# Shaping a nanobody against polynucleotide kinase

The target is a polynucleotide kinase from Alphaproteobacteria.

Target sequence: MSRDKDKSKSGWIGVDLDGTLAYYDKWRGIEHVGDPIKLMCDRVRGWLTEGKEVKIFTARVTKPKNTIRDGGAQIRAVKAPIEAFCVKEFGVVLEITNVKDFQLIELWDDRAVQVARNTGKKEIWNAWDEGYEKALKDY

Starting nanobody: QVQLQESGGGLVQPGGSLRLSCAASGSTLPFIGIGWYRQPPGKQREWVATILANGKTQYADSVKGRFAISRDNAKNTVYLQMNDLKPEDTAVYYCNARFPFSESWGQGTQVTVSS

Modelled complex:
């Protein structure tokens, strides 16, 4: 619902990689990206055809605390497999970031919990949750 | 089907300029991106530049600052302005249109940079 009200705004959609765009069961090193998750990749394909800006929002590009002189080379090595995944799945490179800025419209992440705006309440929506609520009401 | 037709290739001296055109016709399918690839003599095809549906542009490092991709929606045409051309830019240049589950390629246009 709130997504439709915000789609006229300029900005970007953030999408997590591991567990959201790509299958994830454990860390297998910086060179590995899991198999594409079709439903989420199809969403991204749709957004790209609509002209929306999509960025990969991932902890993988977090700079280590004790930065070495070759920190740029390390970040490029982390980005390369992600960029290859994007080229394979979408035919284009998506920007990769771990920085939340004022231009973020929405975030898609398997570890996110949606909070209903201005309430502090957890927002849950899926067909099974709706079905349970209906059944309990009719009980 | 989208049909892509490249034009504007030719012979040019080092430091010169060319503008390639890619005219699209046929399908009205929404695209993800339209761009250019090139195949140098004896090498594999390599990516050059892409313009996304939102107008953002992307470039290979080897051409950044020298090439500029643009789009004229009214003419259904994508352009590649190539400046400061070098002998290593010699290649067949191909237009590519990427859709969610498919892509289309043009026939290619030869660019030769030689003294």
């Amino acid at each position: 619902m709130s997504r439709d009200k915000d789609k006229s705004k300029s900005g970007w959609i953030g999408v997590d990689l591991d567990g959201t765009l790509a299958y994830y069961d454990k860390w297998r090193g910086i060179e590995h990206v899991g198999d594409p998750i079709k439903l989420m990749c199809d969403r991204v394909r749709g957004w790209l055809t609509e002209g929306k800006e999509v960025k990969i929002f991932t902890a993988r590009v977090t700079k280590p605390k004790n930065t070495i002189r070759d920190g740029g080379a390390q970040i490029r090595a982390v980005k390369a497999p992600i960029e290859a995944f994007c080229v394979k799945e979408f035919g284009v490179v998506l920007e990769i970031t771990n920085v939340k800025d004022f231009q973020l419209i929405e975030l898609w992440d398997d570890r996110a919990v949606q909070v209903a705006r201005n309430t502090g309440k957890k927002e849950i929506w899926n067909a099974w949750d709706e079905g349970y609520e209906k059944a309990l009401k009719d009980y | 089907q989208v049909q892509l037709q490249e034009s504007g290739g030719g012979l040019v001296q080092p430091g010169g300029s060319l503008r390639l055109s890619c005219a699209a016709s046929g399908s009205t399918l929404p695209f993800i991106g339209i761009g250019w690839y090139r195949q140098p003599p004896g090498k594999q095809r390599e990516w050059v530049a892409t313009i996304l549906a939102n107008g953002k542009t992307q470039y290979a490092d080897s051409v950044k600052g020298r090439f500029a991709i643009s789009r004229d929606n009214a003419k259904n045409t994508v352009y590649l302005q190539m400046n400061d051309l070098k002998p290593e830019d010699t290649a067949v240049y191909y237009c590519n249109a990427r859709f969610p589950f498919s892509e289309s390629w043009g026939q290619g246009t030869q660019v030769t940079v030689s003294s």

The site spans two helical patches of the target, Asp42 to Thr49 and Val87 to Phe90, plus the loop residues Glu53, Gly91, Val92 and Val93. Numbering runs sequentially along each chain, without an antibody scheme. Every structure and binding verdict here comes from computation rather than experiment. Each design modifies the incumbent, the best so far, and is compared with it.

## The CDR2 loop

Problem: What happens on changing binder lysine 56 to methionine?

Solution: Predicted binding is far weaker. Lys56 forms a salt bridge with target Glu53, which neutral methionine cannot replace. That pairing may help position the starting nanobody.

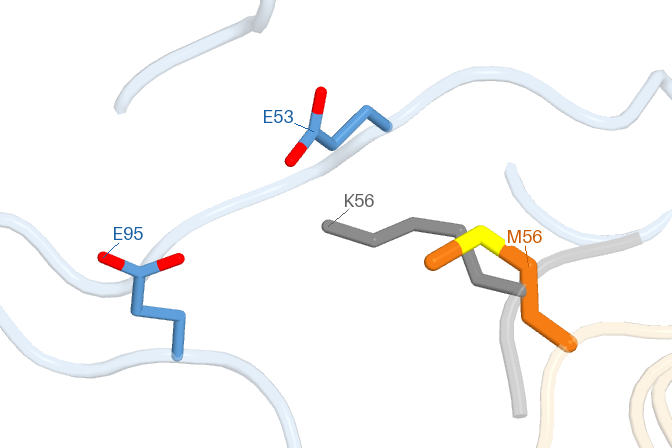
Lysine 56 to methionine near target Glu53 and Glu95, with the old side chain gray, the new orange and target residues blue. Here and below, any dashes link polar atoms that lie close in one sampled model; the text counts only contacts that most of the models share.

Problem: And glutamine 58 to methionine?

Solution: This too is expected to be a much weaker binder. Gln58 rests against target Val93 and hydrogen-bonds to its backbone. Methionine has similar reach but no amide, suggesting that the bond matters.

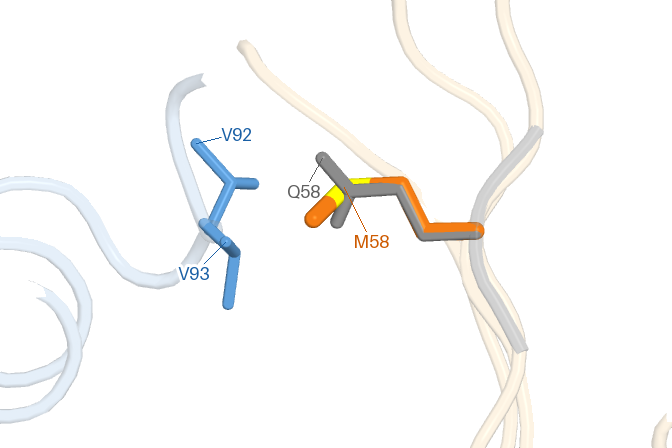
Glutamine 58 to methionine, overlaid on the earlier pose beside target Val92 and Val93.

## CDR3 at the end of a helix

Problem: How does arginine 98 to aspartate fare?

Solution: Predicted binding is much weaker. Arg98 hydrogen-bonds to the backbone of target Glu89 and lies against Phe90 and Gly91. Aspartate's negative charge probably sits poorly among the carbonyl oxygens at a helix end.

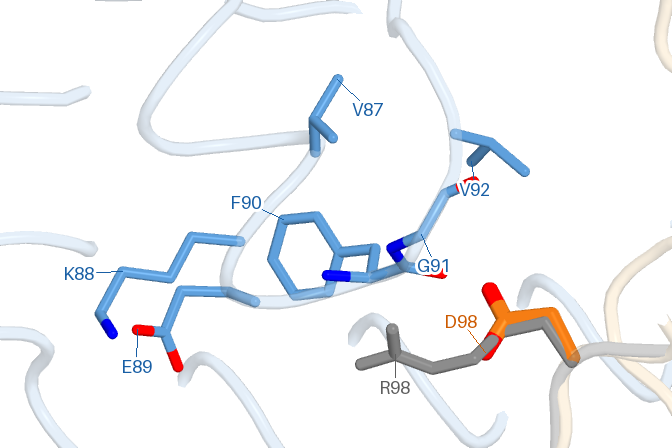
Arginine 98 to aspartate, overlaid on the earlier pose beside target Val87 through Val92.

Problem: What about a neutral residue, arginine 98 to glutamine?

Solution: Again, predicted binding is far weaker. Glutamine can donate hydrogen bonds, yet no reliable complex emerges, so negative charge cannot be the only difficulty here.

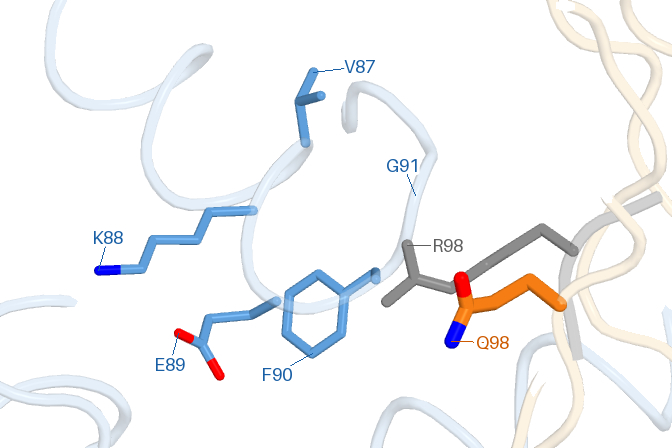
Arginine 98 to glutamine beside target Val87 through Gly91.

## Around target Thr49 and the valine loop

Problem: What follows from proline 30 to valine in CDR1, together with glutamine 58 to tryptophan?

Solution: The design is expected to be a far weaker binder. Pro30 touches target Thr49, while Gln58 holds the Val93 backbone. Replacing that amide with a bulky ring may be costly, but either substitution could be responsible.

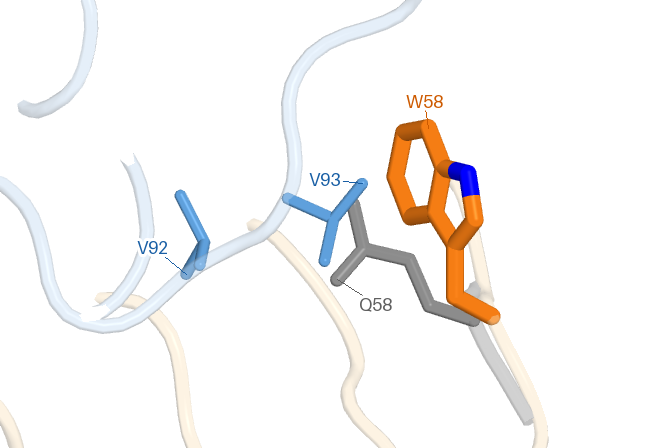
Glutamine 58 to tryptophan, overlaid on the earlier pose beside target Val92 and Val93.

Problem: What does proline 100 to lysine do in CDR3?

Solution: Predicted binding is stronger, and this design becomes the incumbent. Pro100 touches target Arg45 and Thr49, with a backbone hydrogen bond to Arg45. Lys100 gives up that bond and lies against Arg45 and Gly46.

Elsewhere, binder Ile32 gains target Thr49, and framework Tyr37 and Trp47 reach target Val87. Binder Pro30 leaves Thr49, binder Asn54 leaves target Gly51, and the Lys56 salt bridge opens. Removing a rigid proline may let the nanobody settle toward Val87.

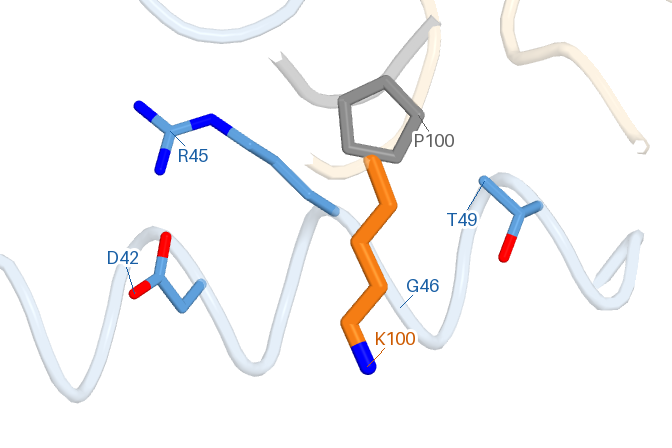
Proline 100 to lysine beside target Asp42, Arg45, Gly46 and Thr49.

Problem: With Lys100 in place, what comes of leucine 52 to valine in CDR2?

Solution: The result is expected to be a stronger binder, so Val52 is carried forward. Both side chains meet target Val92. The shorter one may fit more comfortably, although the contacts alone do not explain the gain.

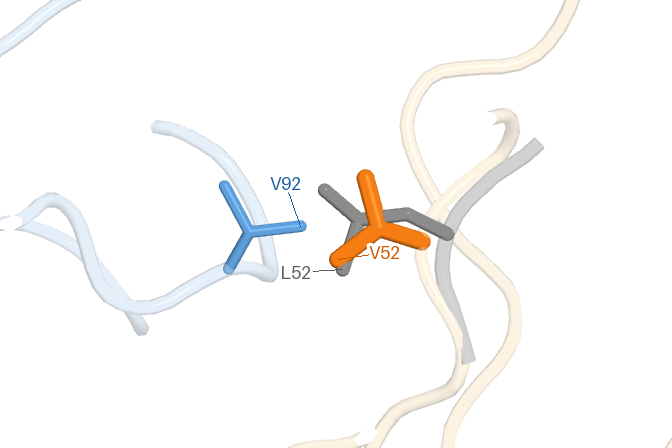
Leucine 52 to valine beside target Val92.

Problem: How does CDR2 respond to threonine 50 to arginine plus valine 52 to phenylalanine?

Solution: Predicted binding is much weaker. Thr50 hydrogen-bonds to the backbone of target Gly91, and Val52 meets the adjacent Val92. Both replacements are larger and may crowd this loop, though their effects cannot be separated.

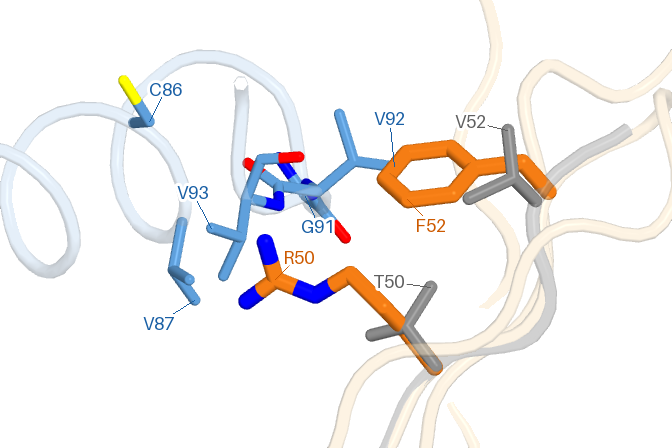
Threonine 50 to arginine and valine 52 to phenylalanine, overlaid on the earlier pose near target Val87 and Gly91 through Val93.

## CDR3 and its neighbours

Problem: Does serine 102 to glycine matter?

Solution: Predicted binding is about the same, and the incumbent stays. Neither residue touches the target consistently. Binder Phe101 loses its contact with target Asp42, apparently at little cost.

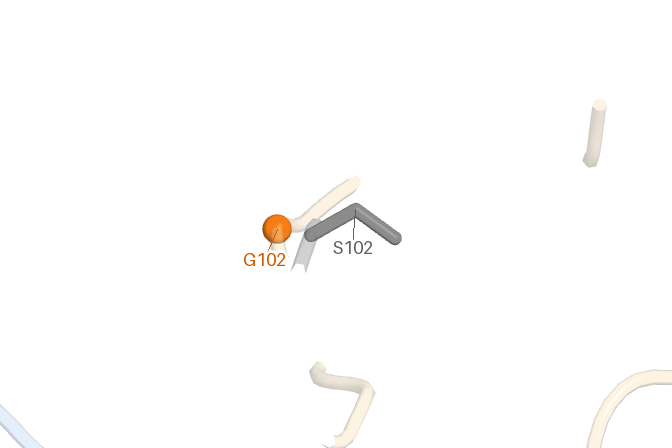
Serine 102 to glycine, with no target residue close enough to draw.

Problem: What of glutamine 58 to glutamate combined with arginine 98 to tyrosine?

Solution: This is expected to be a much weaker binder. In the incumbent, Gln58 touches target Val92 and bonds to the Val93 backbone, while Arg98 bonds to the backbones of Val87, Lys88 and Glu89. Glutamate lacks the amide's donor group, and tyrosine is a stiff substitute for arginine. Either could account for the loss.

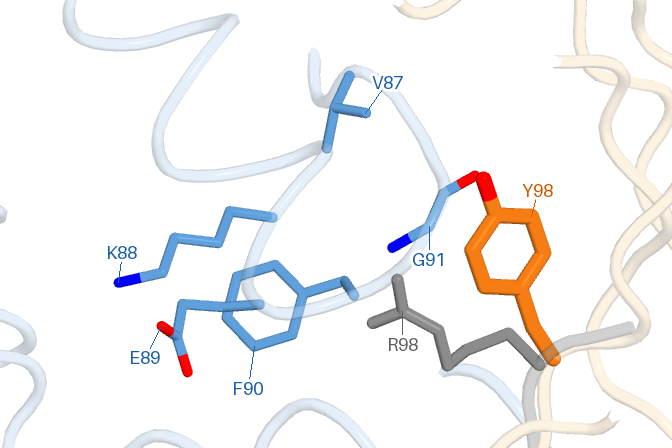
Arginine 98 to tyrosine, overlaid on the earlier pose beside target Val87 through Gly91.

Problem: What if arginine 98 to tyrosine instead accompanies glycine 33 to glutamate in CDR1?

Solution: Predicted binding is again far weaker. Gly33 just grazes target Val92, so glutamate would bring bulk and charge toward a nonpolar surface. Arg98's bonds to the target backbone are also at stake, leaving the cause unresolved.

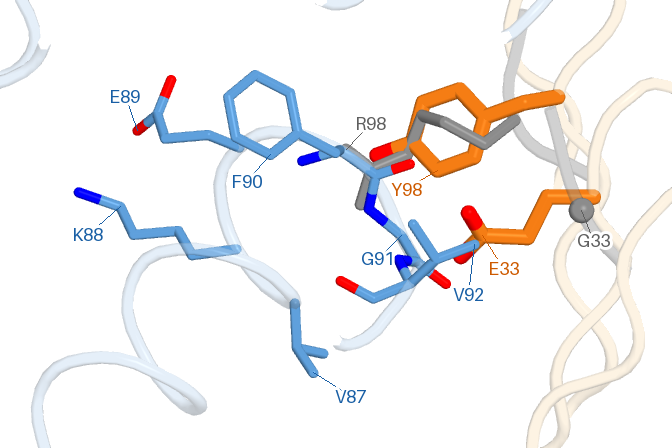
Arginine 98 to tyrosine and glycine 33 to glutamate, overlaid on the earlier pose beside target Val87 through Val92.

Problem: What does a charge reversal, lysine 100 to aspartate, produce?

Solution: Predicted binding is weaker. Lys100 lies along target Arg45 and Gly46, whereas Asp100 touches Thr49 instead. No salt bridge to Arg45 appears, so opposite charge seems not to make up for the lost packing.

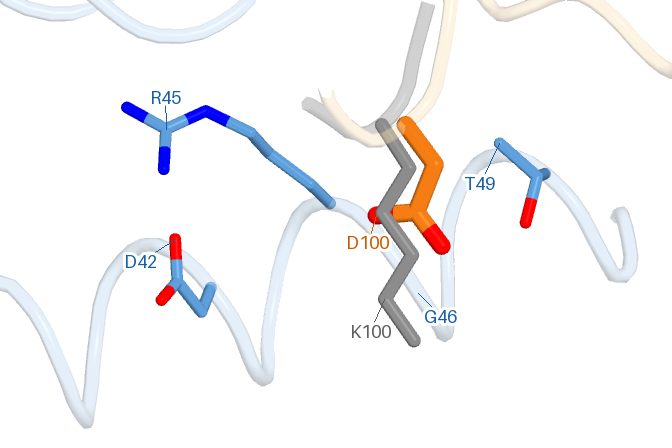
Lysine 100 to aspartate beside target Asp42, Arg45, Gly46 and Thr49.

## Facing target Gly91 and Val92

Problem: How does glycine 33 to glutamate behave alone?

Solution: It is expected to give a far weaker binder, even with Arg98 intact. The variant has no dependable bound arrangement, but a reasonable inference is that the space by target Val92 cannot take a long, charged side chain.

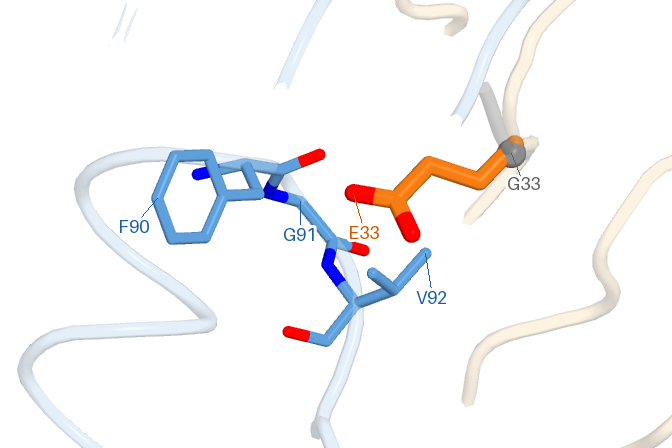
Glycine 33 to glutamate, overlaid on the earlier pose beside target Phe90, Gly91 and Val92.

Problem: Where does arginine 98 to asparagine lead?

Solution: Predicted binding is essentially unchanged, and the incumbent keeps Arg98. Asn98 loses the backbone hydrogen bonds but still rests on target Phe90 and Gly91, so those bonds appear dispensable here. The aspartate and glutamine substitutions belong to the starting nanobody, so the contrast could reflect either side-chain shape or the rearranged interface.

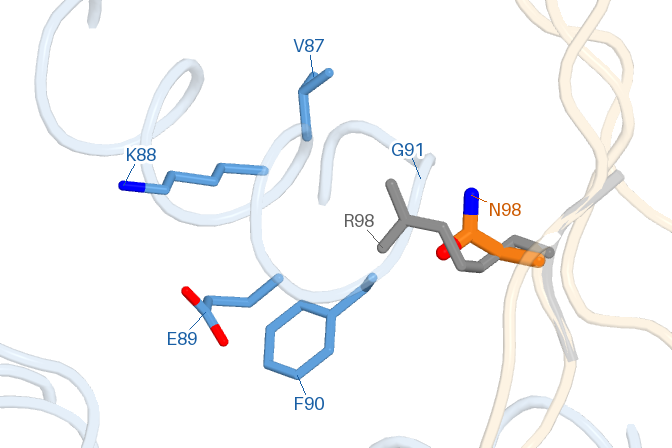
Arginine 98 to asparagine beside target Val87 through Gly91.

Problem: What is the effect of threonine 50 to isoleucine?

Solution: Predicted binding is far weaker. Isoleucine keeps threonine's branching but replaces its hydroxyl with a larger, nonpolar group. Losing the hydrogen bond to target Gly91 is a likely cause, perhaps alongside crowding.

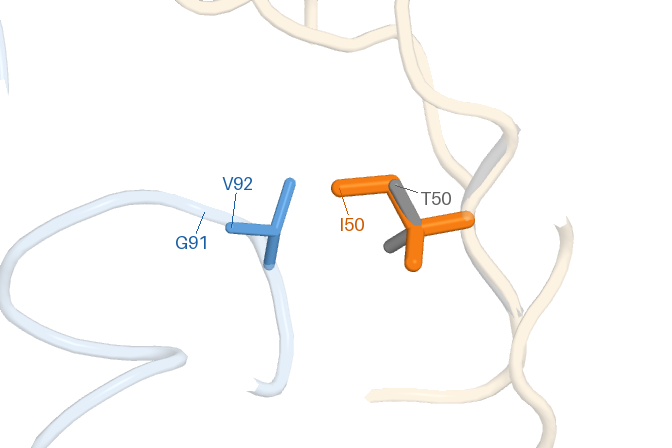
Threonine 50 to isoleucine, overlaid on the earlier pose beside target Gly91 and Val92.

## The CDR1 edge

Problem: What results from leucine 29 to serine with phenylalanine 31 to tyrosine?

Solution: The design is expected to be a stronger binder and becomes the incumbent. Position 29 has no lasting target contact before or after. Phe31 brushes target Thr49, and Tyr31 brushes both Leu48 and Thr49. A more polar edge may suit the loop, but such faint contacts explain little, and neither substitution can be credited alone.

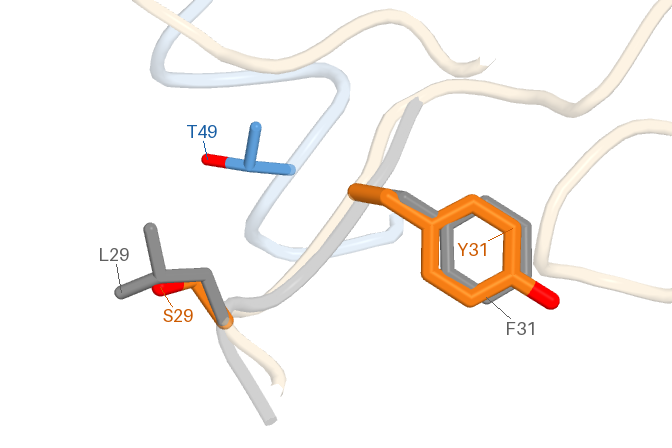
Phenylalanine 31 to tyrosine and leucine 29 to serine, with target Thr49.

## The whole interface

The best design combines leucine 29 to serine, phenylalanine 31 to tyrosine, leucine 52 to valine and proline 100 to lysine. Its predicted binding is far stronger than the starting nanobody's, and its interface is modelled with confidence.

Final sequence: QVQLQESGGGLVQPGGSLRLSCAASGSTSPYIGIGWYRQPPGKQREWVATIVANGKTQYADSVKGRFAISRDNAKNTVYLQMNDLKPEDTAVYYCNARFKFSESWGQGTQVTVSS

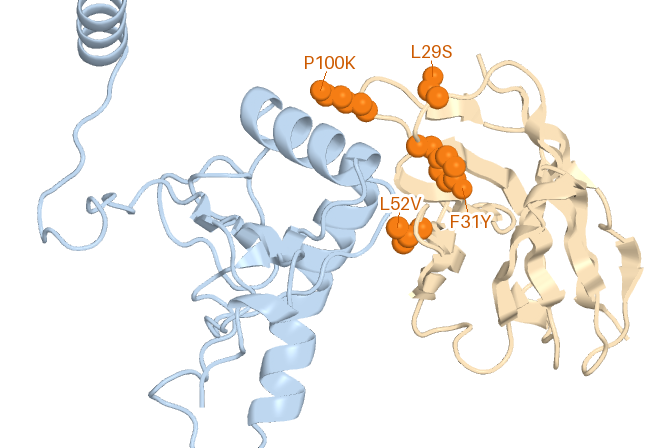
The final complex, with the target pale blue, the binder pale orange and side chains that differ from the start as orange spheres.

The predictions favor a binder that hydrogen-bonds to the target's loop backbone and covers the nonpolar side chains around it. Binder Thr50 supplies a small hydroxyl group for target Gly91, and Gln58 an amide for Val93. Compact, hydrophobic Val52 and Ile32 cover target Val92, while aromatic Tyr37 and Trp47 meet Val87.

In CDR3, position 98 should lie against target Phe90 and Gly91, as arginine does and, in the later interface, asparagine. At position 100, the long, flexible lysine is preferred to proline or aspartate against target Arg45 and Gly46.

The predictions argue for keeping binder Gly33, and against the acidic substitutions at 33, 98 and 100, glutamine at 98, and nonpolar replacements at 50 or 58. Lys56 also appears worth keeping wherever it pairs with target Glu53.